Side-chain changes in an antibody Fv against a CheY-like receiver domain

The starting design was an antibody Fv modelled against a CheY-like response regulator receiver domain from Euryarchaeota.

Target: MAEHKGDVMIVDDDAHVRIAVKTILSDAGFHIISADSGGQCIDLLKKGFSGVVLLDIMMPGMDGWDTIRAILDNSLEQGIAIVMLTAKNAPDAKMIGLQEYVVDYITKPFDNEDLIEKTTFFMGFVRNQTGNGTTTE

Starting design: VH: EVQLVESGGGLVQPGGSLRLSCAASGFTLSSYFIHWVRQAPGKGLEWVASIRSDISLTSYADSVKGRFTISADTSKNTAYLQMNSLRAEDTAVYYCARSQHGALAYWGQGTLVTVSS VL: DIQMTQSPSSLSASVGDRVTITCRASQSINSFYAWYQQKPGKAPKLLIYSATTLQSGVPSRFSGSRSGTDFTLTISSLQPEDFATYYCQQGNPLRFTFGQGTKVEIK

Structure prediction before any mutation:
């Protein structure tokens, strides 16, 4: 039988956020891997990760939008759904040309139930991106 | 009950300005993506602009960038579309919509903007 | 930007017919796909989201399917209230693209 509901990468330079996300989503049945930077995110994607990527916008040096640009530049966008994590009132001019690659945004601090619900929804979304499908009743 | 009501449409001369309003009820507007979609008479749907005001995100179609500004007033639970430097091709019914699951699940009734000499 | 090529631009059909409308996305990206119905003088109504999921309250004669970049709306047995214009849509929350529409007319 399947061991977990799917793979999640949490990309955030804040260790408290990485621990919180791992605790919440592991308890909900997901498998979680962590990246503490955009660079580490790219390295993990190159190793073949697919699933939901929870990507922090505000990271030192290589921020979340820079990370998306690097994903595109390395042709790593297939098989993933990118959900941005953001603080309230966090404007970002770097998003120009990149917003079409982001499927949703979650505010920090996040609600546990909302995080689980959205991760579950986008896991289904990722699984449907390469497949054929028809409406079922 | 989620409801969106547009207002502020009317007749305006080319080069003029107009501000549209989208009053929301049944939900807190600032925590959802709100969209403007327009439809010229006898034509298809065209996305115009989007906002999620709690995280200060906005985006614009190329056809309106630099001329239109989307905004929100959270105290009034209302979104706005400020339209400047209007052109004849901006003539359309303007709809306000809220997305759910990446699709536009809730729509207002629309407000007509006519740009004519 | 992704282009959505919708076909046909119009079709004529009778009550009871099976109707199929197709959209092709110009690129395969991880985005949302939806179908809308619009009647004259009314706002569009969401029928299908996530390419294949039926919106609450929409009759089961409507279905969506996907094969690669090809997206199809099917009406299994056309009813009098289904004569309308249909639009496909692709996008993520900060950028949407609509197909040009398909007008379904009574034969």
């Amino acid at each position: 039988m399947a061991e977990h509901k799917g793979d999640v990468m949490i990309v955030d330079d804040d260790a408290h956020v990485r621990i919180a996300v791992k605790t919440i989503l592991s308890d909900a049945g997901f498998h979680i891997i962590s990246a503490d930077s955009g660079g580490q995110c790219i390295d993990l994607l190159k190793k073949g990760f697919s699933g939901v990527v929870l990507l922090d916008i505000m990271m030192p040096g290589m921020d979340g939008w820079d990370t998306i640009r690097a994903i595109l530049d390395n042709s790593l966008e297939q098989g993933i759904a990118i959900v941005m994590l953001t603080a309230k009132n966090a404007p970002d001019a770097k998003m120009i040309g990149l917003q079409e690659y982001v499927v949703d945004y979650i505010t920090k601090p996040f609600d546990n139930e909302d995080l689980i619900e959205k991760t579950t929804f986008f896991m289904g979304f990722v699984r449907n991106q390469t497949g054929n499908g028809t409406t079922t009743e | 009950e989620v409801q969106l009501v547009e207002s502020g449409g009317g007749l305006v001369q080319p080069g003029g300005s107009l501000r549209l309003s989208c009053a929301a009820s049944g939900f807190t507007l600032s925590s959802y993506f709100i969209h403007w979609v327009r439809q010229a008479p006898g034509k298809g749907l065209e996305w115009v602009a989007s906002i999620r005001s709690d995280i200060s995100l906005t985006s614009y179609a190329d056809s309106v960038k630099g001329r239109f500004t989307i905004s929100a007033d959270t105290s009034k639970n209302t979104a706005y579309l400020q339209m400047n430097s209007l052109r004849a091709e901006d003539t359309a019914v303007y709809y306000c919509a809220r997305s759910q699951h990446g699709a536009l699940a809730y729509w207002g009734q629309g407000t007509l903007v006519t740009v004519s000499s | 930007d992704i282009q959505m090529t919708q076909s046909p631009s119009s079709l004529s059909a009778s009550v009871g017919d099976r109707v199929t409308i197709t959209c092709r996305a110009s690129q395969s990206i991880n985005s949302f796909y939806a179908w809308y119905q619009q009647k004259p003088g009314k706002a569009p109504k969401l029928l299908i989201y996530s390419a294949t999921t039926l919106q609450s309250g929409v009759p089961s004669r409507f279905s969506g399917s996907r094969s690669g970049t090809d997206f199809t709306l099917t009406i299994s047995s056309l009813q009098p209230e289904d004569f309308a214009t249909y639009y496909c849509q692709q996008g993520n929350p900060l950028r949407f693209t609509f197909g040009q529409g398909t007008k379904v007319e009574i034969k």

Numbering runs sequentially along each chain; binder residues are marked VH or VL. VH F33, I55 and L57 gathered around target Y105, whose backbone hydrogen-bonded to VH R52. VL F32 lay against target V103, F121, F122 and F125, while VL G64 and R66 made backbone hydrogen bonds to the target's tail. Every structure and change in binding described here came from computational prediction, not laboratory measurement.

1. The first step changed L to M at position 54 of VL, where the leucine grazed target T135. Predicted affinity stayed about the same, and the change was dropped. The methionine had no lasting contact. VL Y49 gained target F121 while VL T52 lost the tail, possibly an even trade.

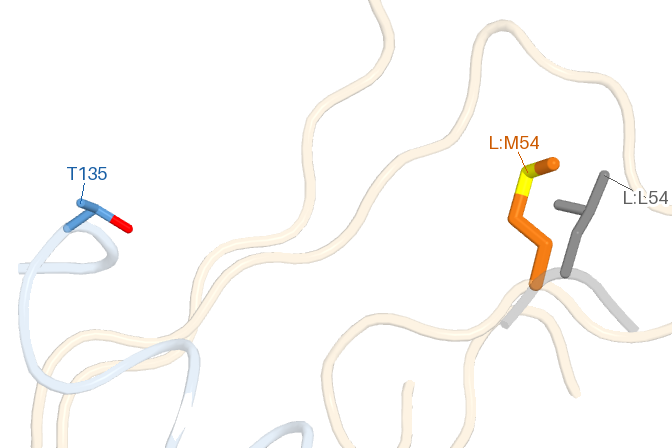
VL L to M at position 54 beside target T135, with the old side chain gray, the new one orange and target residues blue. The close-ups each come from a single predicted structure, whose polar contacts are dashed; the discussion ignores those that don't recur across predictions.

2. This step changed G to Q at position 102 of VH, where the glycine had no stable contact. With it, the binder was predicted to bind more tightly and became the running best. The glutamine hydrogen-bonded to target D104 and the V103 backbone and packed against F122, while VL Y49 gained target F121. A long polar side chain probably filled unused space and found partners there.

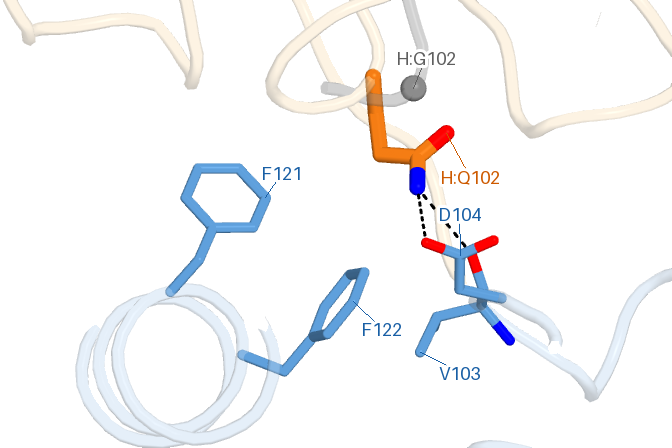
VH G to Q at position 102, with target V103, D104, F121 and F122.

3. VH took R to F at position 52 and H to K at 101, and VL took S to L at 50. The arginine had held target Y105 and, by now, a salt bridge to D104; the histidine lay against F121, and the serine brushed F121 and N128. This binder was a far weaker predicted hit and was discarded. No reliable pose emerged. Phenylalanine cannot form a salt bridge, a plausible but unisolated cause.

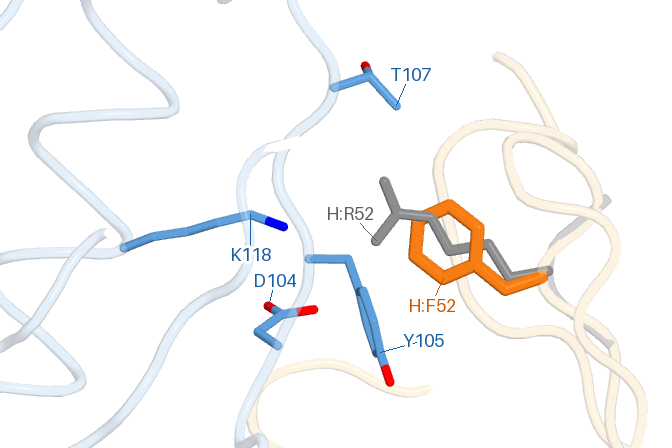
VH R to F at position 52, overlaid on the earlier pose, with target D104, Y105, T107 and K118.

4. The changes were D to M at VH position 54, L to S at VL 94 and R to T at VL 95. The aspartate skimmed target T107, the leucine rested on Q99, and the arginine had no consistent partner. Predicted affinity fell sharply, and none was kept. The binder docked differently, with VH M54 on target E100 and Y101, and VL S94 on G124, F125 and N128. Losing the leucine's packing may have helped dislodge it.

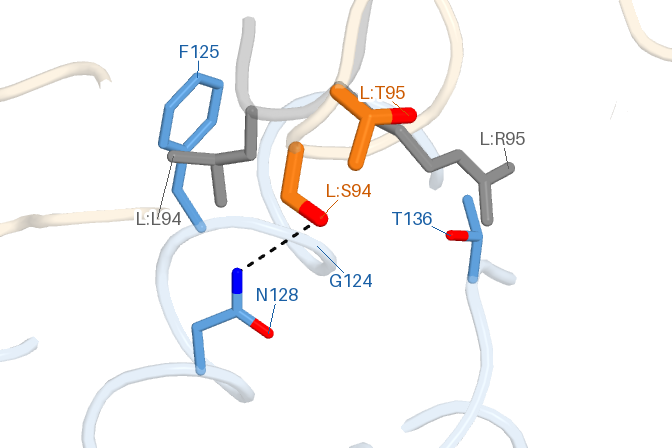
VL L to S at position 94 and R to T at 95, with the old binder overlaid on the new pose beside target G124, F125, N128 and T136.

5. This step combined H to N at VH position 101, F to Y at VL 32 and R to G at VL 95. The histidine touched target F121, the phenylalanine V103, F121, F122 and F125, and the arginine nothing steadily. The modelled binder held much less tightly and was set aside. The asparagine kept F121, but the tyrosine lost it, and VH R52 stopped packing on target Y105. A hydroxyl may suit this greasy patch poorly, though such modest shifts hardly explained the drop.

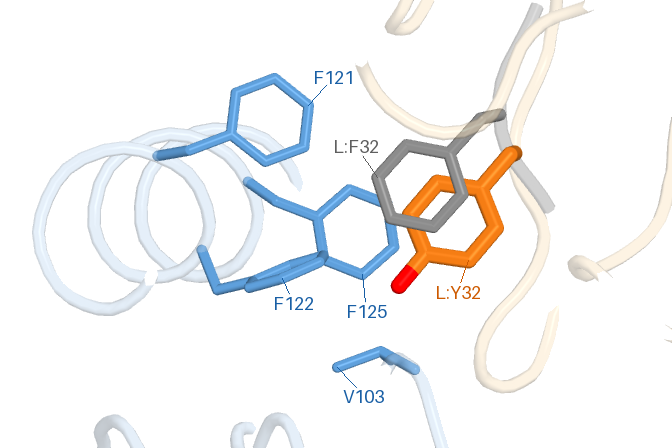
VL F to Y at position 32, with target V103, F121, F122 and F125.

6. Here R to N at position 52 of VH replaced the arginine that engaged target D104 and Y105 and lay near the like-charged K118. The result was a far weaker predicted hit than the running best, which stood. The asparagine made no lasting contact. Arginine's reach and bonding evidently outweighed any repulsion from K118.

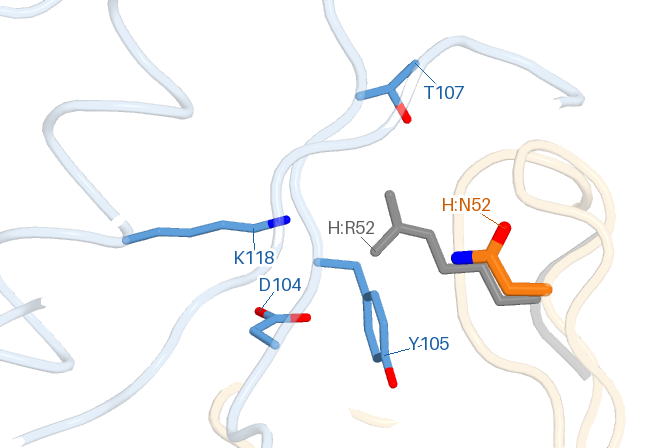
VH R to N at position 52, with target D104, Y105, T107 and K118.

7. Next came S to L at position 31 of VL, where the serine grazed target F125. Computed affinity was essentially unchanged, and the serine stayed. The leucine only skimmed F125 and Q129, probably too peripheral to bury its extra surface.

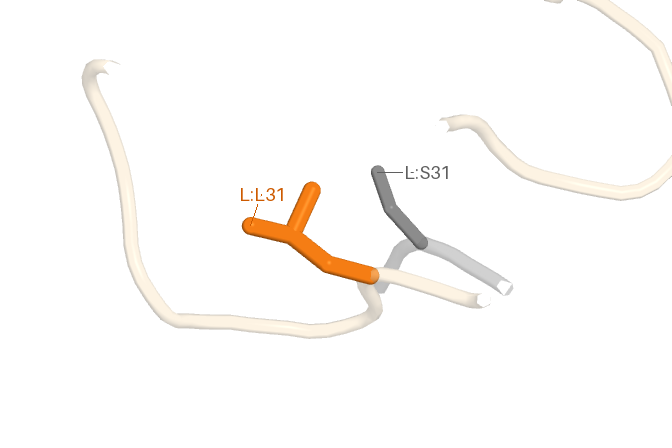
VL S to L at position 31, with no target residue near enough to draw.

8. VH took F to H at position 33 and R to K at 52, and VL took F to W at 32. The old residues contacted, respectively, target Y105, the D104 and Y105 pair, and the patch around F122. The variant was predicted to bind much less tightly and was rejected. It had no dependable pose. Lysine lacks arginine's flat, hydrogen-bonding head and tryptophan may have crowded the patch, but blame could not be assigned.

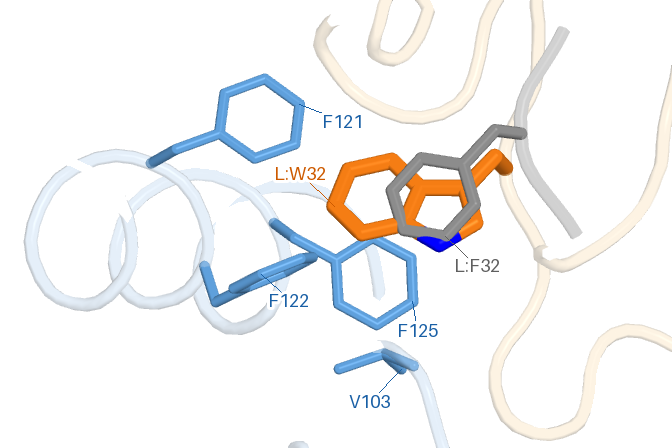
VL F to W at position 32, with target V103, F121, F122 and F125.

9. The changes were L to I at VH position 57, S to R at VH 99 and N to Y at VL 30. The leucine packed against target M95 and Y105, the serine had no steady partner, and the asparagine hydrogen-bonded to the E100 and Y101 backbone. This stronger predicted hit became the running best. The isoleucine kept both contacts, the arginine made none, and the tyrosine bonded to the target E77 backbone and covered Y101, V103 and F125. VH Q102 gained target F121 but lost its D104 bond. Added aromatic packing may have helped, though no change was tested alone.

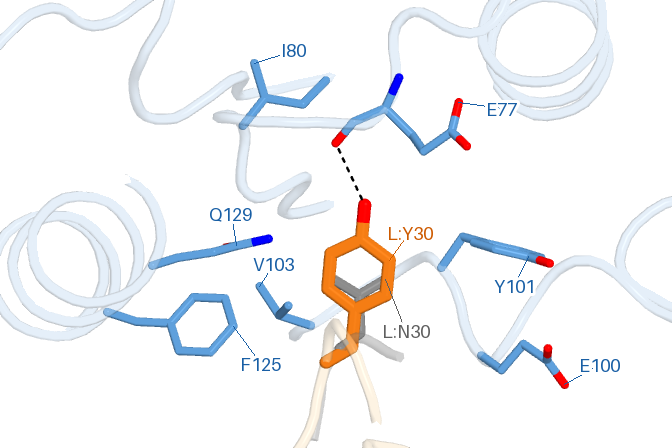
VL N to Y at position 30, with target E77, I80, E100, Y101, V103, F125 and Q129.

10. VH took I to H at position 55 and H to I at 101, and VL took P to Y at 93. The isoleucine lay on target T86 and Y105, the histidine touched F121 and hydrogen-bonded to E117, and the proline met E100 and V102. Predicted affinity dropped steeply, and all were discarded. No trustworthy pose remained. Losing the E117 bond or the proline's rigidity could have contributed.

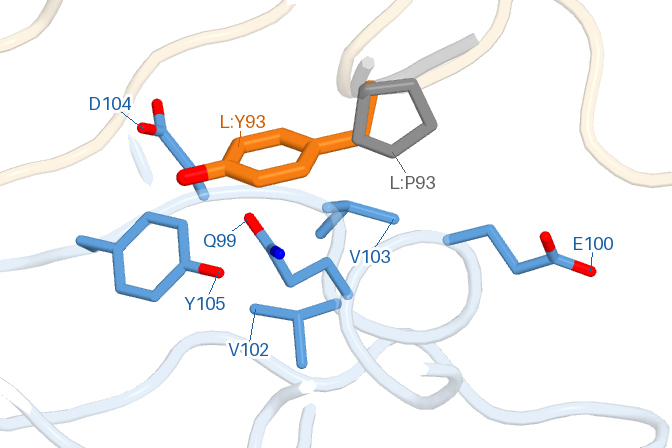
VL P to Y at position 93, overlaid on the earlier pose, with target Q99, E100, V102, V103, D104 and Y105.

11. VL alone took I to N at position 29, F to G at 32 and P to E at 93. The isoleucine brushed target Q78, F125 and Q129, the phenylalanine covered F121, F122 and F125, and the proline met E100 and V102. Modelled binding was far looser, so the running best stood. The pose was unresolved. Glycine removed an aromatic ring and glutamate risked repelling target E100, both possible causes.

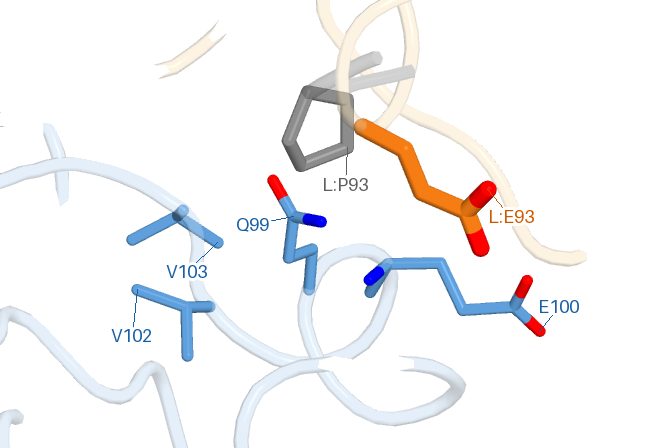
VL P to E at position 93, overlaid on the earlier pose, with target Q99, E100, V102 and V103.

12. VH took R to L at position 52, H to L at 101 and Q to W at 102. The old residues bonded to target D104 and Y105, to E117, and to the V103 backbone, respectively. This was a weaker predicted hit and was not kept. The leucines packed against Y105 and against E117 and F121, while the tryptophan kept a V103 backbone bond and touched F122. Nonpolar packing apparently could not fully replace the lost polar bonds.

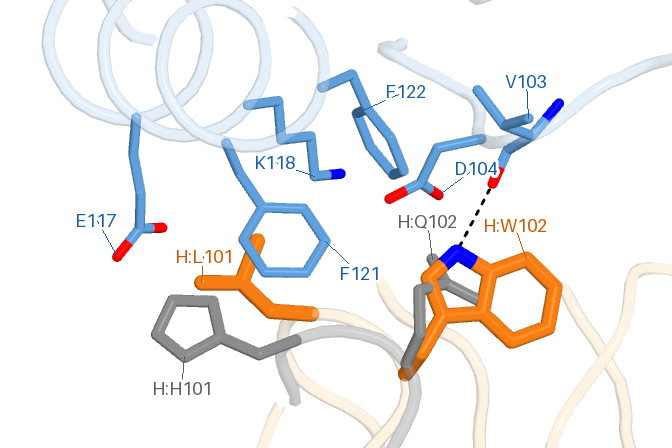
VH Q to W at position 102 and H to L at 101, with target V103, D104, E117, K118, F121 and F122.

13. The changes were I back to L at VH position 57, Q to E at VH 100, and Y back to N at VL 30. The isoleucine touched target M95 and Y105, the glutamine grazed E117, and the tyrosine engaged E77, Y101, V103 and F125. Predicted affinity improved, making this the running best. The leucine kept both partners, the asparagine bonded to the target E100 backbone and touched V103, and the glutamate had no lasting contact. Contacts did not explain the gain. Only VH R99 and E100 now differed from the step 2 design, suggesting an indirect effect, perhaps on loop shape.

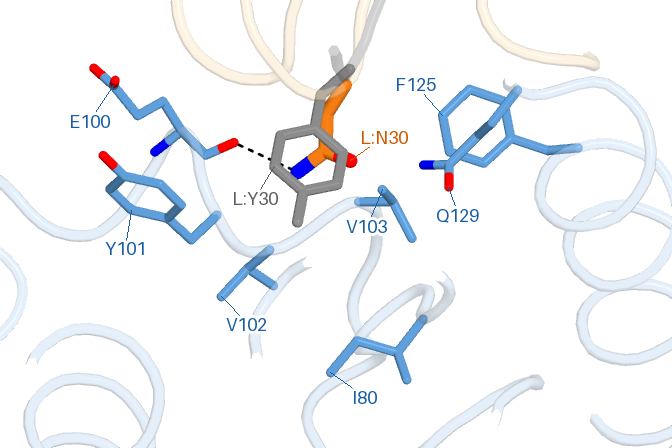
VL Y to N at position 30, with target I80, E100, Y101, V102, V103, F125 and Q129.

14. Here P to A at position 93 of VL removed the ring lying against target E100 and V102. The binder was predicted to bind less tightly, so proline stayed. Alanine merely brushed Q99, V102 and V103. Proline probably supplied both a close fit and a stiff loop.

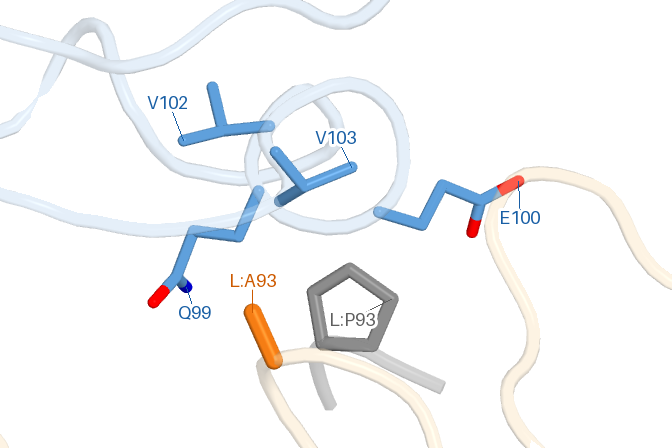
VL P to A at position 93, with target Q99, E100, V102 and V103.

15. This step combined I to R at VH position 55, L to G at VL 54 and P to T at VL 93. The isoleucine packed against target T86 and Y105, the leucine skimmed T135 and E137, and the proline met E100 and V102. The variant was a far weaker predicted hit and was dropped. No credible pose was found. Placing a charge beside target Y105 may have compounded the proline's loss.

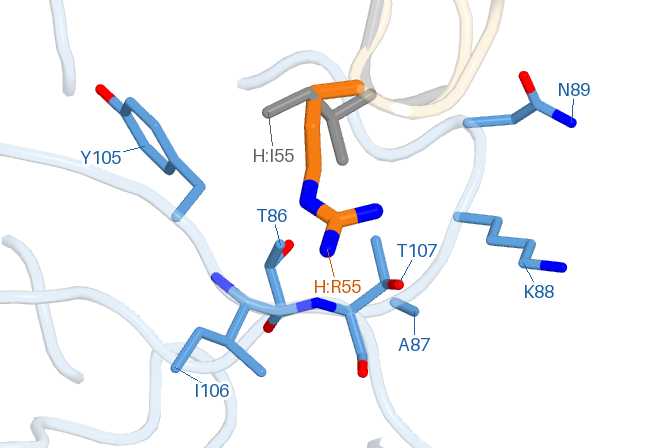
VH I to R at position 55, overlaid on the earlier pose, with target T86, A87, K88, N89, Y105, I106 and T107.

The best design came from step 13, with far better predicted binding than the start and a confidently modelled interface. It differed only in VH: S to R at position 99, Q to E at 100 and G to Q at 102.

Final design: VH: EVQLVESGGGLVQPGGSLRLSCAASGFTLSSYFIHWVRQAPGKGLEWVASIRSDISLTSYADSVKGRFTISADTSKNTAYLQMNSLRAEDTAVYYCARREHQALAYWGQGTLVTVSS VL: DIQMTQSPSSLSASVGDRVTITCRASQSINSFYAWYQQKPGKAPKLLIYSATTLQSGVPSRFSGSRSGTDFTLTISSLQPEDFATYYCQQGNPLRFTFGQGTKVEIK

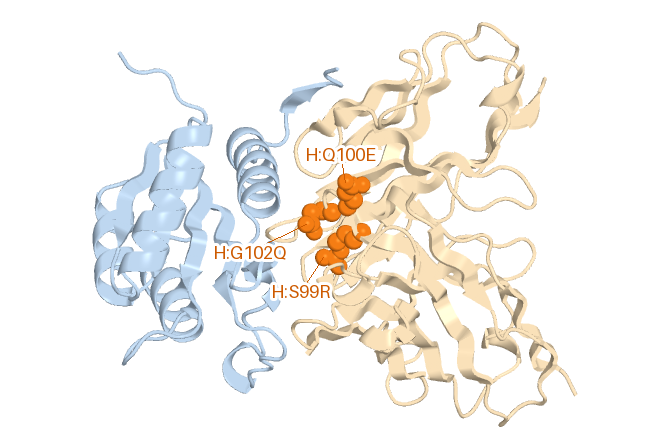
The final complex, with the target pale blue, the binder pale orange and side chains differing from the start as orange spheres.

For this target, the predictions favored arginine at VH 52 for target D104 and Y105, glutamine at VH 102 against F121 and F122, and proline at VL 93 against E100 and V102; single changes supported each. Less directly, they favored nonpolar side chains at VH 33, 55 and 57 around target Y105, phenylalanine at VL 32 on the aromatic patch, leucine at VL 94 on Q99, and histidine at VH 101 for E117. They also favored VH R99 with E100, although neither steadily touched the target. Swaps at VL 31 and 54 offered nothing. The changes to avoid were those that gave up the arginine's bonds, replaced the proline or disturbed the nonpolar packing.